The binder covers a surface with two kinds of chemistry: a loop that exposes hydrophobic side chains and, beside it, strands and a helix rich in lysine. This surface belongs to a DUF4294 domain-containing protein from Myroides, and the binder is a helical minibinder of 71 residues. Every structure and binding effect described here is predicted by computer, not measured.

Target sequence: MMKTLYFTLVALFFTSILVGQEVKFKNKSVFIDKQEALRYEQPFLADEITFKKLDSQEEVVYIKPAREDRGKYNEIVYYTLVFVQEKVSFETQKFNQKGMKSIFKQLVKEGVVLPDGTVNIEAMERFKVKYEDSLTKLLIR

Starting binder: SAEEEVQKMIEEFKQVEAIAERLDNELVDVMDSPDADSPENRAKKAFLRFLLAIYQTLKTAFRPFLRAFYQ

The two are predicted to dock like this:
């Protein structure tokens, strides 16, 4: 009985922590649960953003908007994500109305990027399956 | 001099870029709020998107010129 109550309280505690994660962007930093966790950099006049580890400045993920002209008023707009250390990349159109910072926020929320900037490879692969769009139209016919 | 005026323009554009950065961060916050779809927050999102669209237009118009000098 005592061990069951203790286990239940510990489980509720962990559940509350996982559900309530907050991600904010301020002053070139990413704050997770009000603690500075990562940096981001966008060069002058550039469209892409690079997210970096706080201490080492190691590049974690690079996100770039892209467009492809398919002729006859057909333009494909998407984002490219590059997990720099893992050498994995893919494209998505599922965030076109939200933008690059919303993509990164979702990466944190789904456990792909941890607060110390490390990448959970299994979560990254699941995220890729969930959000990747096959852009076979990028191949020249 | 022309070089001094271009450098002033680059610095002013960096200030505008800093403002756009703050607006973008605000837009992200509103999109993720529990009441993101309230009439007030829908209007706020539309206004922020409008201001950011103005910035993107300015950026696109001036990028070729400013890039030639900034490299």
């Amino acid at each position: 009985m005592m061990k069951t109550l203790y286990f239940t309280l510990v489980a509720l505690f962990f559940t509350s922590i996982l559900v309530g994660q907050e991600v904010k962007f301020k002053n070139k930093s990413v704050f997770i649960d009000k603690q500075e966790a990562l940096r981001y950099e966008q060069p002058f006049l550039a469209d892409e953003i690079t997210f970096k580890k706080l201490d080492s400045q190691e590049e974690v993920v690079y996100i770039k908007p892209a467009r492809e002209d398919r002729g006859k008023y057909n333009e494909i707009v998407y984002y490219t994500l590059v997990f720099v250390q893992e050498k994995v990349s893919f494209e998505t159109q599922k965030f076109n109305q939200k933008g690059m910072k919303s993509i990164f926020k979702q990466l944190v929320k789904e456990g792909v990027v941890l607060p110390d900037g490390t990448v959970n490879i299994e979560a990254m692969e699941r995220f890729k399956v969930k959000y990747e769009d096959s852009l076979t139209k990028l191949l020249i016919r | 001099s022309a070089e001094e005026e271009v450098q002033k323009m680059i610095e002013e554009f960096k200030q505008v870029e800093a403002i756009a950065e703050r607006l973008d961060n605000e837009l992200v916050d509103v999109m993720d709020s529990p009441d993101a779809d309230s009439p007030e927050n829908r209007a706020k999102k539309a206004f922020l998107r409008f201001l950011l669209a103005i910035y993107q237009t300015l950026k696109t118009a001036f990028r070729p010129f400013l890039r030639a000098f900034y490299q």

The binder's first helix runs from the target's F44 and L45 loop, past Y40 and F25, to K24 and K105. Its second helix meets the same loop from F44 to D47. Each variant is made from the running best, initially this starting design, and compared with it. All changes are in the binder.

## Variant 1: F13L/R63M

Problem: Binder F13, in the first helix, rests against target F44 and L45. Binder R63, in the second, lies against L45, hydrogen-bonds to its backbone and forms a salt bridge with D47. Would you say F13L/R63M pushes predicted affinity up or down?

Solution: Down, by a lot. Neither new residue keeps a steady contact, the binder shifts, and its I10 and K14 leave target F44. Losing the ring, the charge or both probably loosens the hold on the loop.

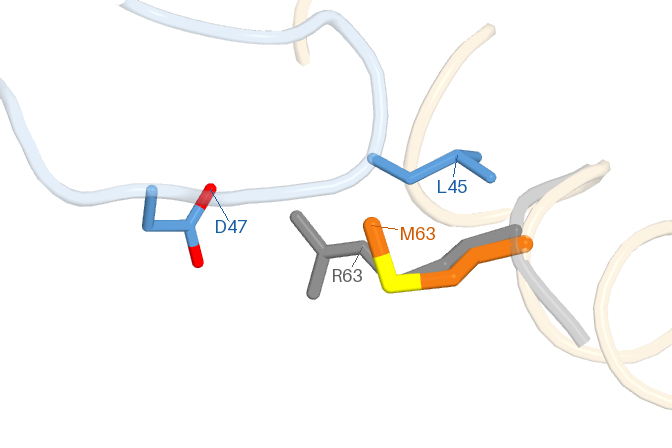
R63M beside target L45 and D47, with the old side chain gray, the new one orange and target residues blue. Dashes in these pictures mark polar contacts in a single prediction; the discussion ignores those that don't recur across predictions.

## Variant 2: K14V/D29S

Problem: In the first helix, K14 leans on target F44, and D29 forms a salt bridge with target K24. Does K14V/D29S make the modelled association less stable?

Solution: Yes, much less stable, and no reliable pose emerges. Valine has less reach than lysine and serine lacks aspartate's charge, so either change could be responsible.

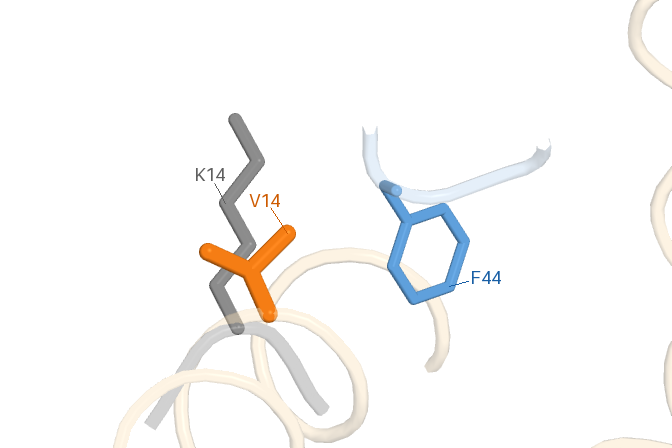
K14V with target F44.

## Variant 3: M31E

Problem: Binder M31, near the end of the first helix, lies against target K98. What is the likely effect of M31E?

Solution: A predicted gain in binding, so M31E enters the running best. E31 only grazes target S102, while target L45 gains contact with binder E17 and loses it with L66. These contacts explain little, though a negative charge plausibly suits the lysine-rich target helix nearby.

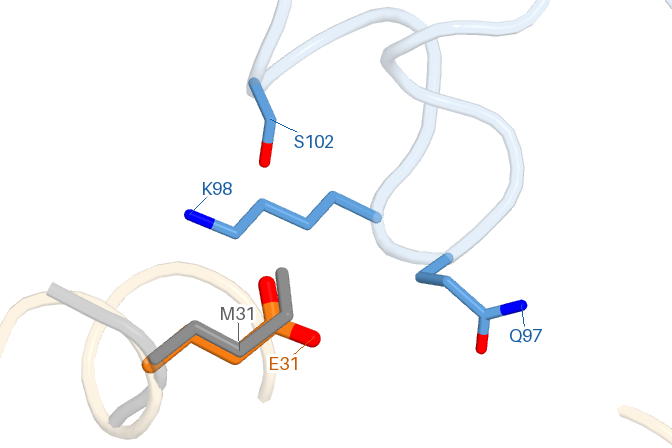
M31E with target Q97, K98 and S102.

## Variant 4: E21D

Problem: Binder E21, in the first helix, touches and hydrogen-bonds to target Y40 and pairs with K101. In your view, does E21D raise or lower predicted affinity?

Solution: It lowers it. D21 keeps both partners, and some packing appears elsewhere, but binder F13 loses target L45, K14 loses F44, and E17 loses its hydrogen bond to the L45 backbone. The shorter acid may pull the helix out of line with the loop.

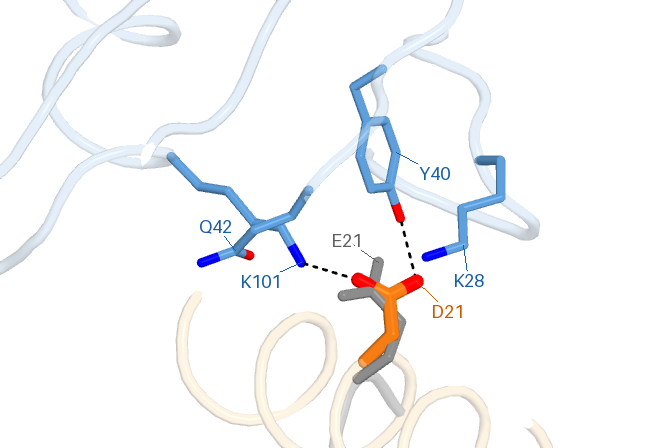
E21D with target K28, Y40, Q42 and K101.

## Variant 5: R63K

Problem: Binder R63 bonds to the target's L45 backbone and to D47. Does R63K, which keeps the charge, destabilize the modelled complex?

Solution: Yes, greatly. K63 makes both bonds, and the only loss is the packing of binder E17 against L45, so the contacts hardly explain the drop. Arginine's broad guanidinium group may hold two partners more securely than lysine's single amine.

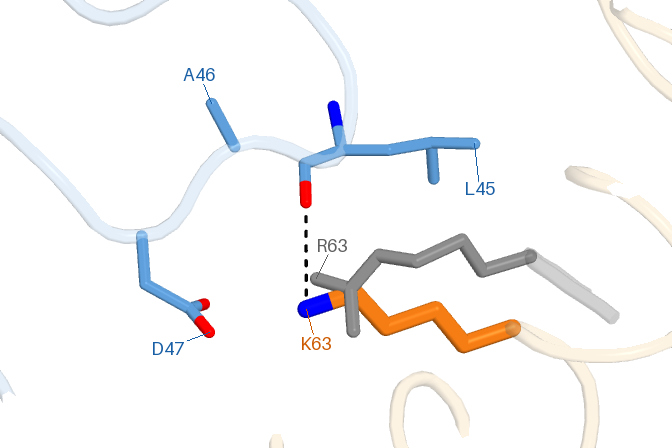
R63K with target L45, A46 and D47.

## Variant 6: S33A

Problem: Binder S33 sits in the loop after the first helix and has no lasting contact with the target. What is S33A likely to do?

Solution: It brings a large predicted loss in binding, with no dependable pose. No lost contact at this position accounts for that. Serine often caps helices or steadies turns, so its hydroxyl may support the binder's own shape.

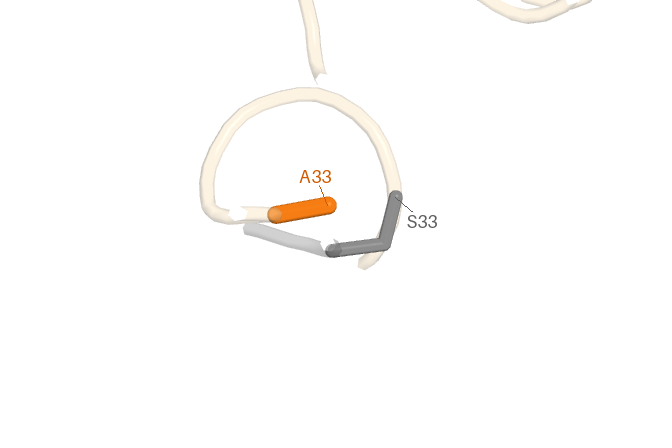
S33A, with no target residue close enough to draw.

## Variant 7: F13Y/D32M

Problem: Binder F13 touches target F44 and L45, while D32, ending the first helix, forms a salt bridge with target K105. Which way does F13Y/D32M move predicted affinity?

Solution: Sharply down, and the binder's placement becomes uncertain. A hydroxyl in a hydrophobic contact and the removal of a charge could each be costly, but this variant cannot separate them.

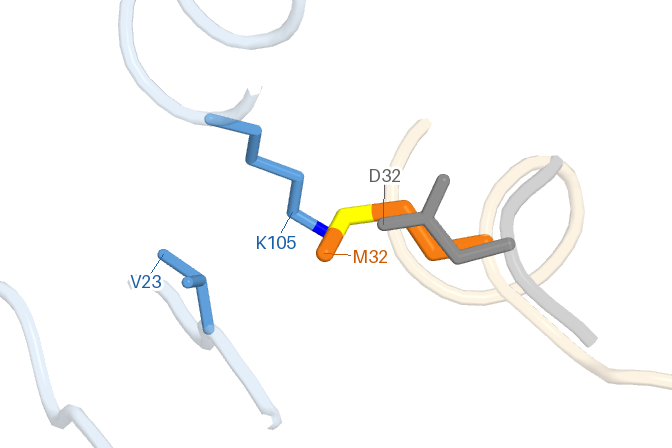
D32M with target V23 and K105, the variant laid onto the earlier design's pose.

## Variant 8: E21D/R63K

Problem: Binder E21 engages target Y40 and K101, and R63 engages target L45 and D47. Does E21D/R63K make the computed association less stable?

Solution: Yes, far less, with no convincing pose. Each change is unfavorable alone, and together they suggest that side-chain length and shape matter even when charge is preserved.

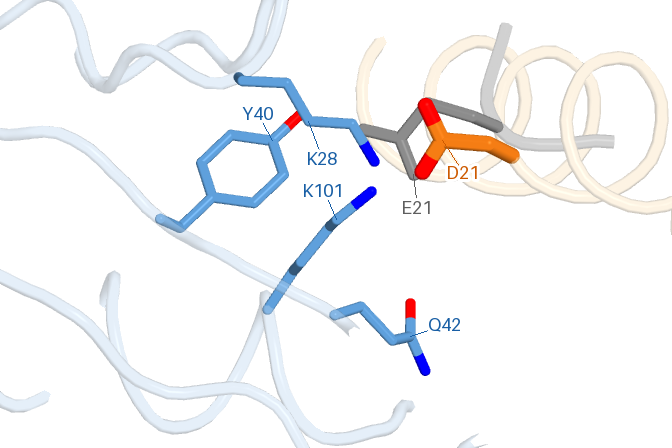
E21D with target K28, Y40, Q42 and K101, overlaid on the earlier pose.

## Variant 9: F13T

Problem: The ring of binder F13 lies against target F44 and L45. What effect would you expect from F13T?

Solution: A large predicted loss in binding, leaving the pose unresolved. Threonine is small, partly polar and a poor helix former, and it probably cannot fill the space the ring leaves.

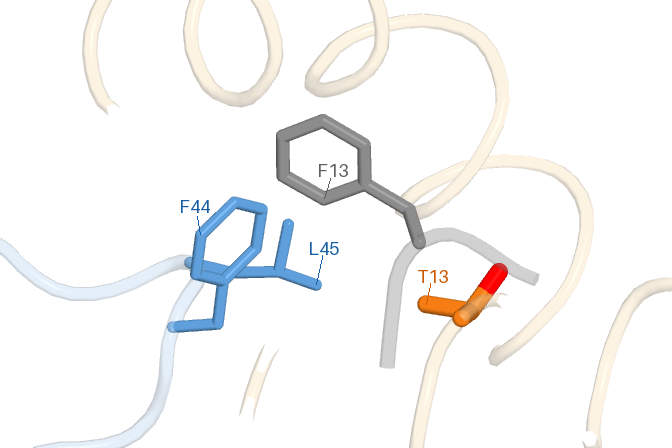
F13T with target F44 and L45.

## Variant 10: E17G

Problem: Binder E17, in the first helix, touches target F44 and L45 and hydrogen-bonds to the L45 backbone. Do you think E17G sends predicted affinity up or down?

Solution: Far down, and the binder finds no clear position. Glycine removes the side chain that makes these contacts, and its flexibility may also weaken the helix.

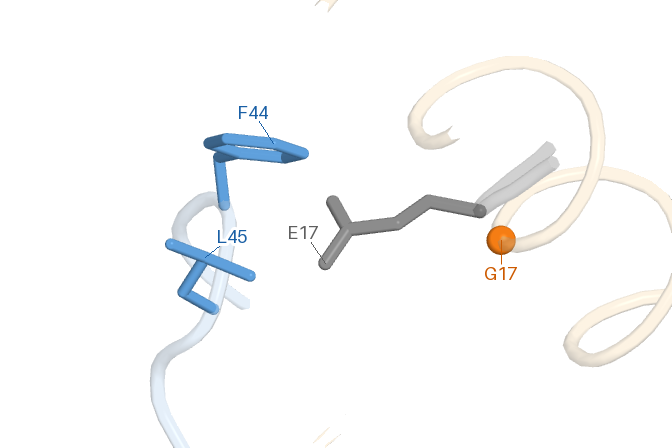
E17G with target F44 and L45.

## Variant 11: F13Y

Problem: F13Y adds just a hydroxyl to the binder ring that meets target F44 and L45. Is the modelled complex less stable for it?

Solution: Yes, much less, with no trustworthy pose. F13Y is therefore damaging even without D32M. The hydroxyl may crowd the loop or be buried without a hydrogen-bond partner.

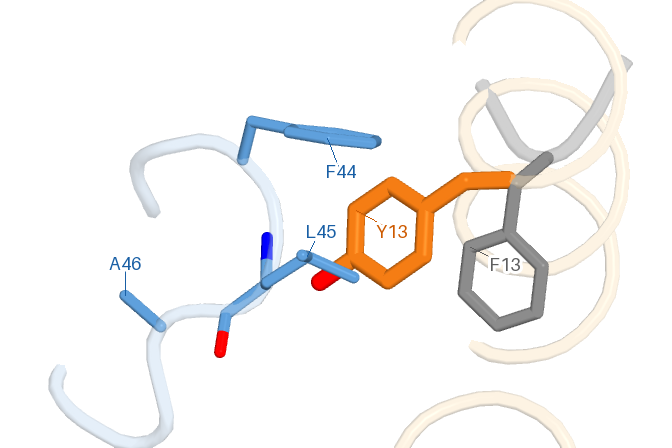
F13Y with target F44, L45 and A46, overlaid on the earlier pose.

## Variant 12: F13I/E31Y

Problem: Binder F13 sits against target F44 and L45, and E31 brushes target S102. What is the likely result of F13I/E31Y?

Solution: Predicted binding falls steeply, and the pose is uncertain. Branched isoleucine may fit poorly where a flat ring sat, and tyrosine removes an apparently helpful charge. Their separate shares are unknown.

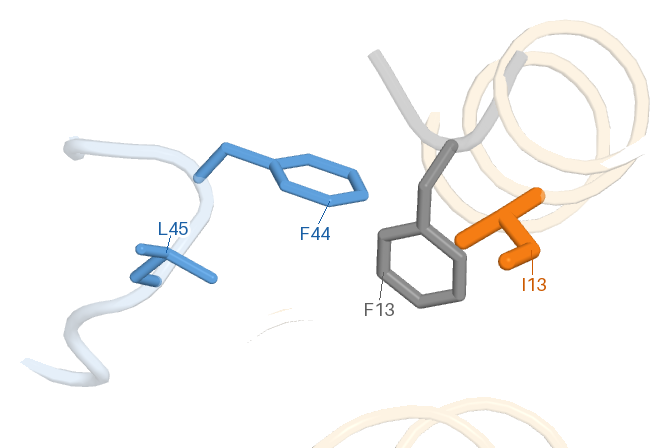
F13I with target F44 and L45.

## Variant 13: R22S/E40R

Problem: Binder R22, in the first helix, and binder E40, in the second, make no steady contact with the target. Does R22S/E40R push predicted affinity up or down?

Solution: Neither, it seems, and the running best stays as it is. The new residues also lack steady target contacts, which may be why the altered charges matter so little.

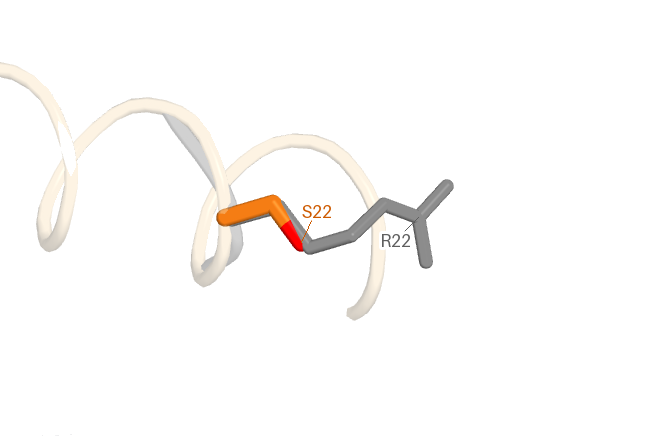
R22S, with no target residue near enough to show.

## Variant 14: F13D

Problem: F13D puts an acid in place of the binder ring touching target F44 and L45. Does it weaken the modelled association?

Solution: Yes, severely, and no reliable pose remains. Aspartate probably loses the hydrophobic packing and adds a charge that is costly to take out of water.

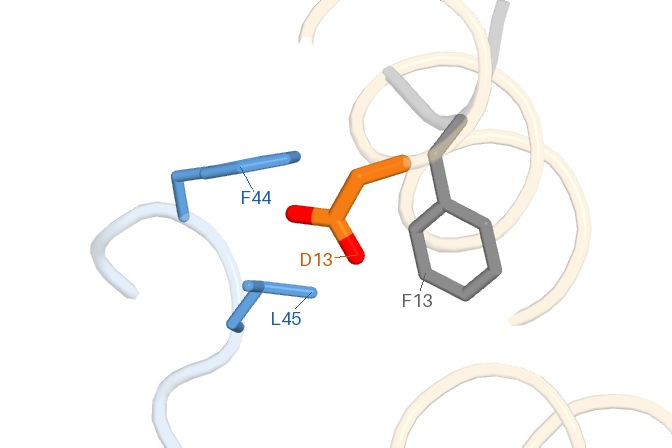
F13D with target F44 and L45, overlaid on the earlier pose.

## Variant 15: E17L

Problem: Binder E17 lies along the target's hydrophobic F44 and L45 and bonds to the L45 backbone. What is E17L likely to do?

Solution: It causes a large predicted loss in binding, with no settled pose. Leucine offers hydrophobic surface, but its side chain cannot accept a hydrogen bond, which suggests that glutamate's polar tip matters here.

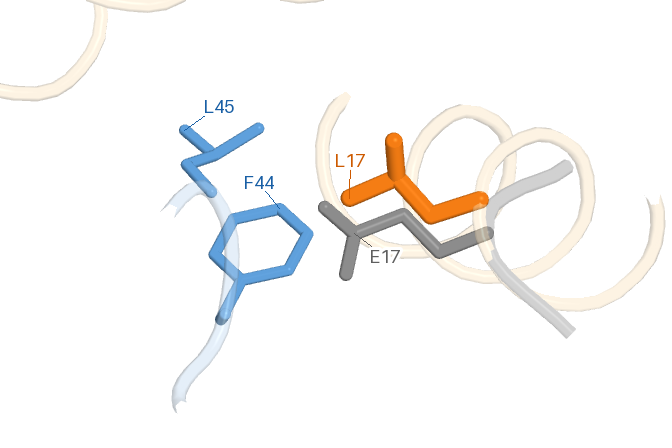
E17L with target F44 and L45, overlaid on the earlier pose.

## Variant 16: V28R/D29I

Problem: Late in the first helix, V28 nestles among target F25, K101 and K105, and D29 pairs with target K24. Would you expect V28R/D29I to raise or lower computed affinity?

Solution: It lowers it greatly, and the binder cannot be placed with confidence. Arginine brings bulk and positive charge toward lysines, while isoleucine removes an acid. Either could explain the result.

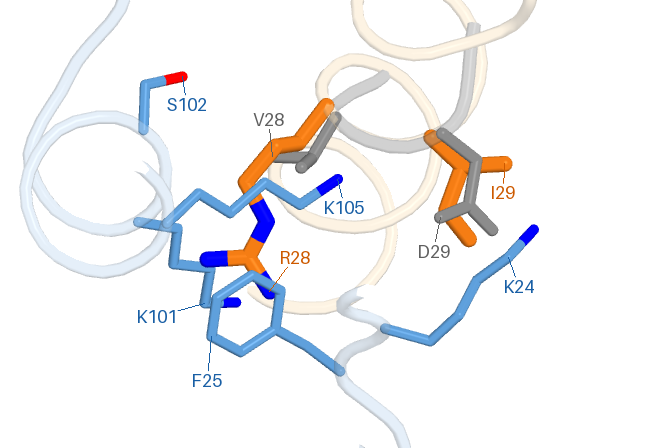
V28R/D29I with target K24, F25, K101, S102 and K105, overlaid on the earlier pose.

## Variant 17: E17D/E21D

Problem: Binder E17 reaches target F44 and L45, and E21 reaches target Y40 and K101. Does E17D/E21D make the predicted complex less stable?

Solution: Yes, far less, with no clear pose. E21D alone costs less, so E17D appears to add harm, perhaps because aspartate falls short of the L45 backbone.

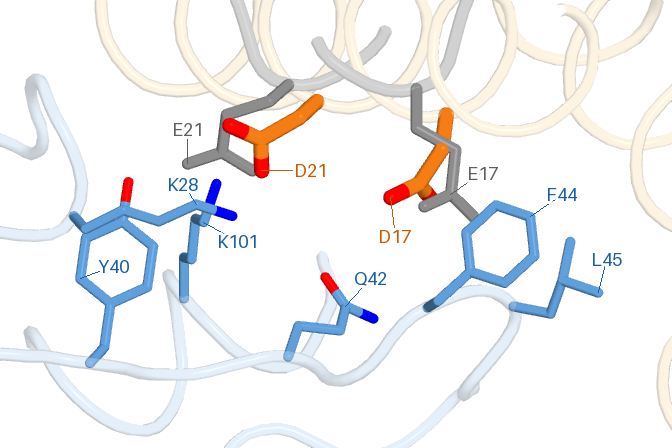
E17D/E21D with target K28, Y40, F44, L45 and K101, overlaid on the earlier pose.

## Variant 18: A18E/E21D

Problem: Binder A18, in the first helix, has no steady target contact, while E21 meets target Y40 and K101. What is the likely effect of A18E/E21D?

Solution: A predicted gain in binding, and both changes join the running best. E18 and D21 each form a salt bridge with target K28, and D21 retains Y40 and K101. Binder F62 and R63 gain packing against the loop, while V28 loses target K101 and K105. Since E21D alone is unfavorable, A18E appears to make the difference, probably by recruiting K28. Whether it would help without E21D is untested.

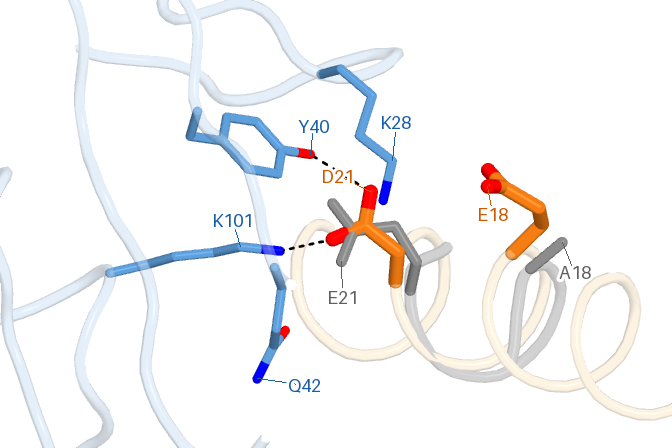
A18E/E21D with target K28, Y40, Q42 and K101.

## The resulting design

The overall best carries A18E/E21D/M31E. It is predicted to bind far better than the starting design, and its interface is modelled with confidence.

Final binder: SAEEEVQKMIEEFKQVEEIADRLDNELVDVEDSPDADSPENRAKKAFLRFLLAIYQTLKTAFRPFLRAFYQ

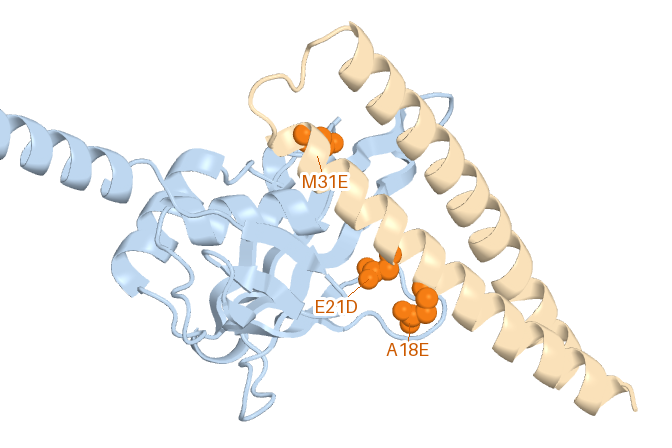
The whole final complex, target pale blue and binder pale orange, with side chains that differ from the start as orange spheres.

At the target's F44 and L45 loop, the predictions favor phenylalanine at binder position 13, glutamate at 17 to reach the backbone, and arginine at 63 to bridge the backbone and D47. Binder I10, K14, K59 and F62 complete this grip.

Along the lysine-rich surface, they favor acids: binder E18 together with D21 at target K28, and E31 beside target S102. Binder D24, D29 and D32 supply further salt bridges, while N25 and V28 sit against target F25, although none of these is tested alone.

The predictions argue against a smaller, polar or hydroxylated residue at binder position 13, a shorter or nonpolar one at 17, lysine at 63, and aspartate at 21 without E18. They also favor keeping serine at 33, even though it has no steady contact with the target.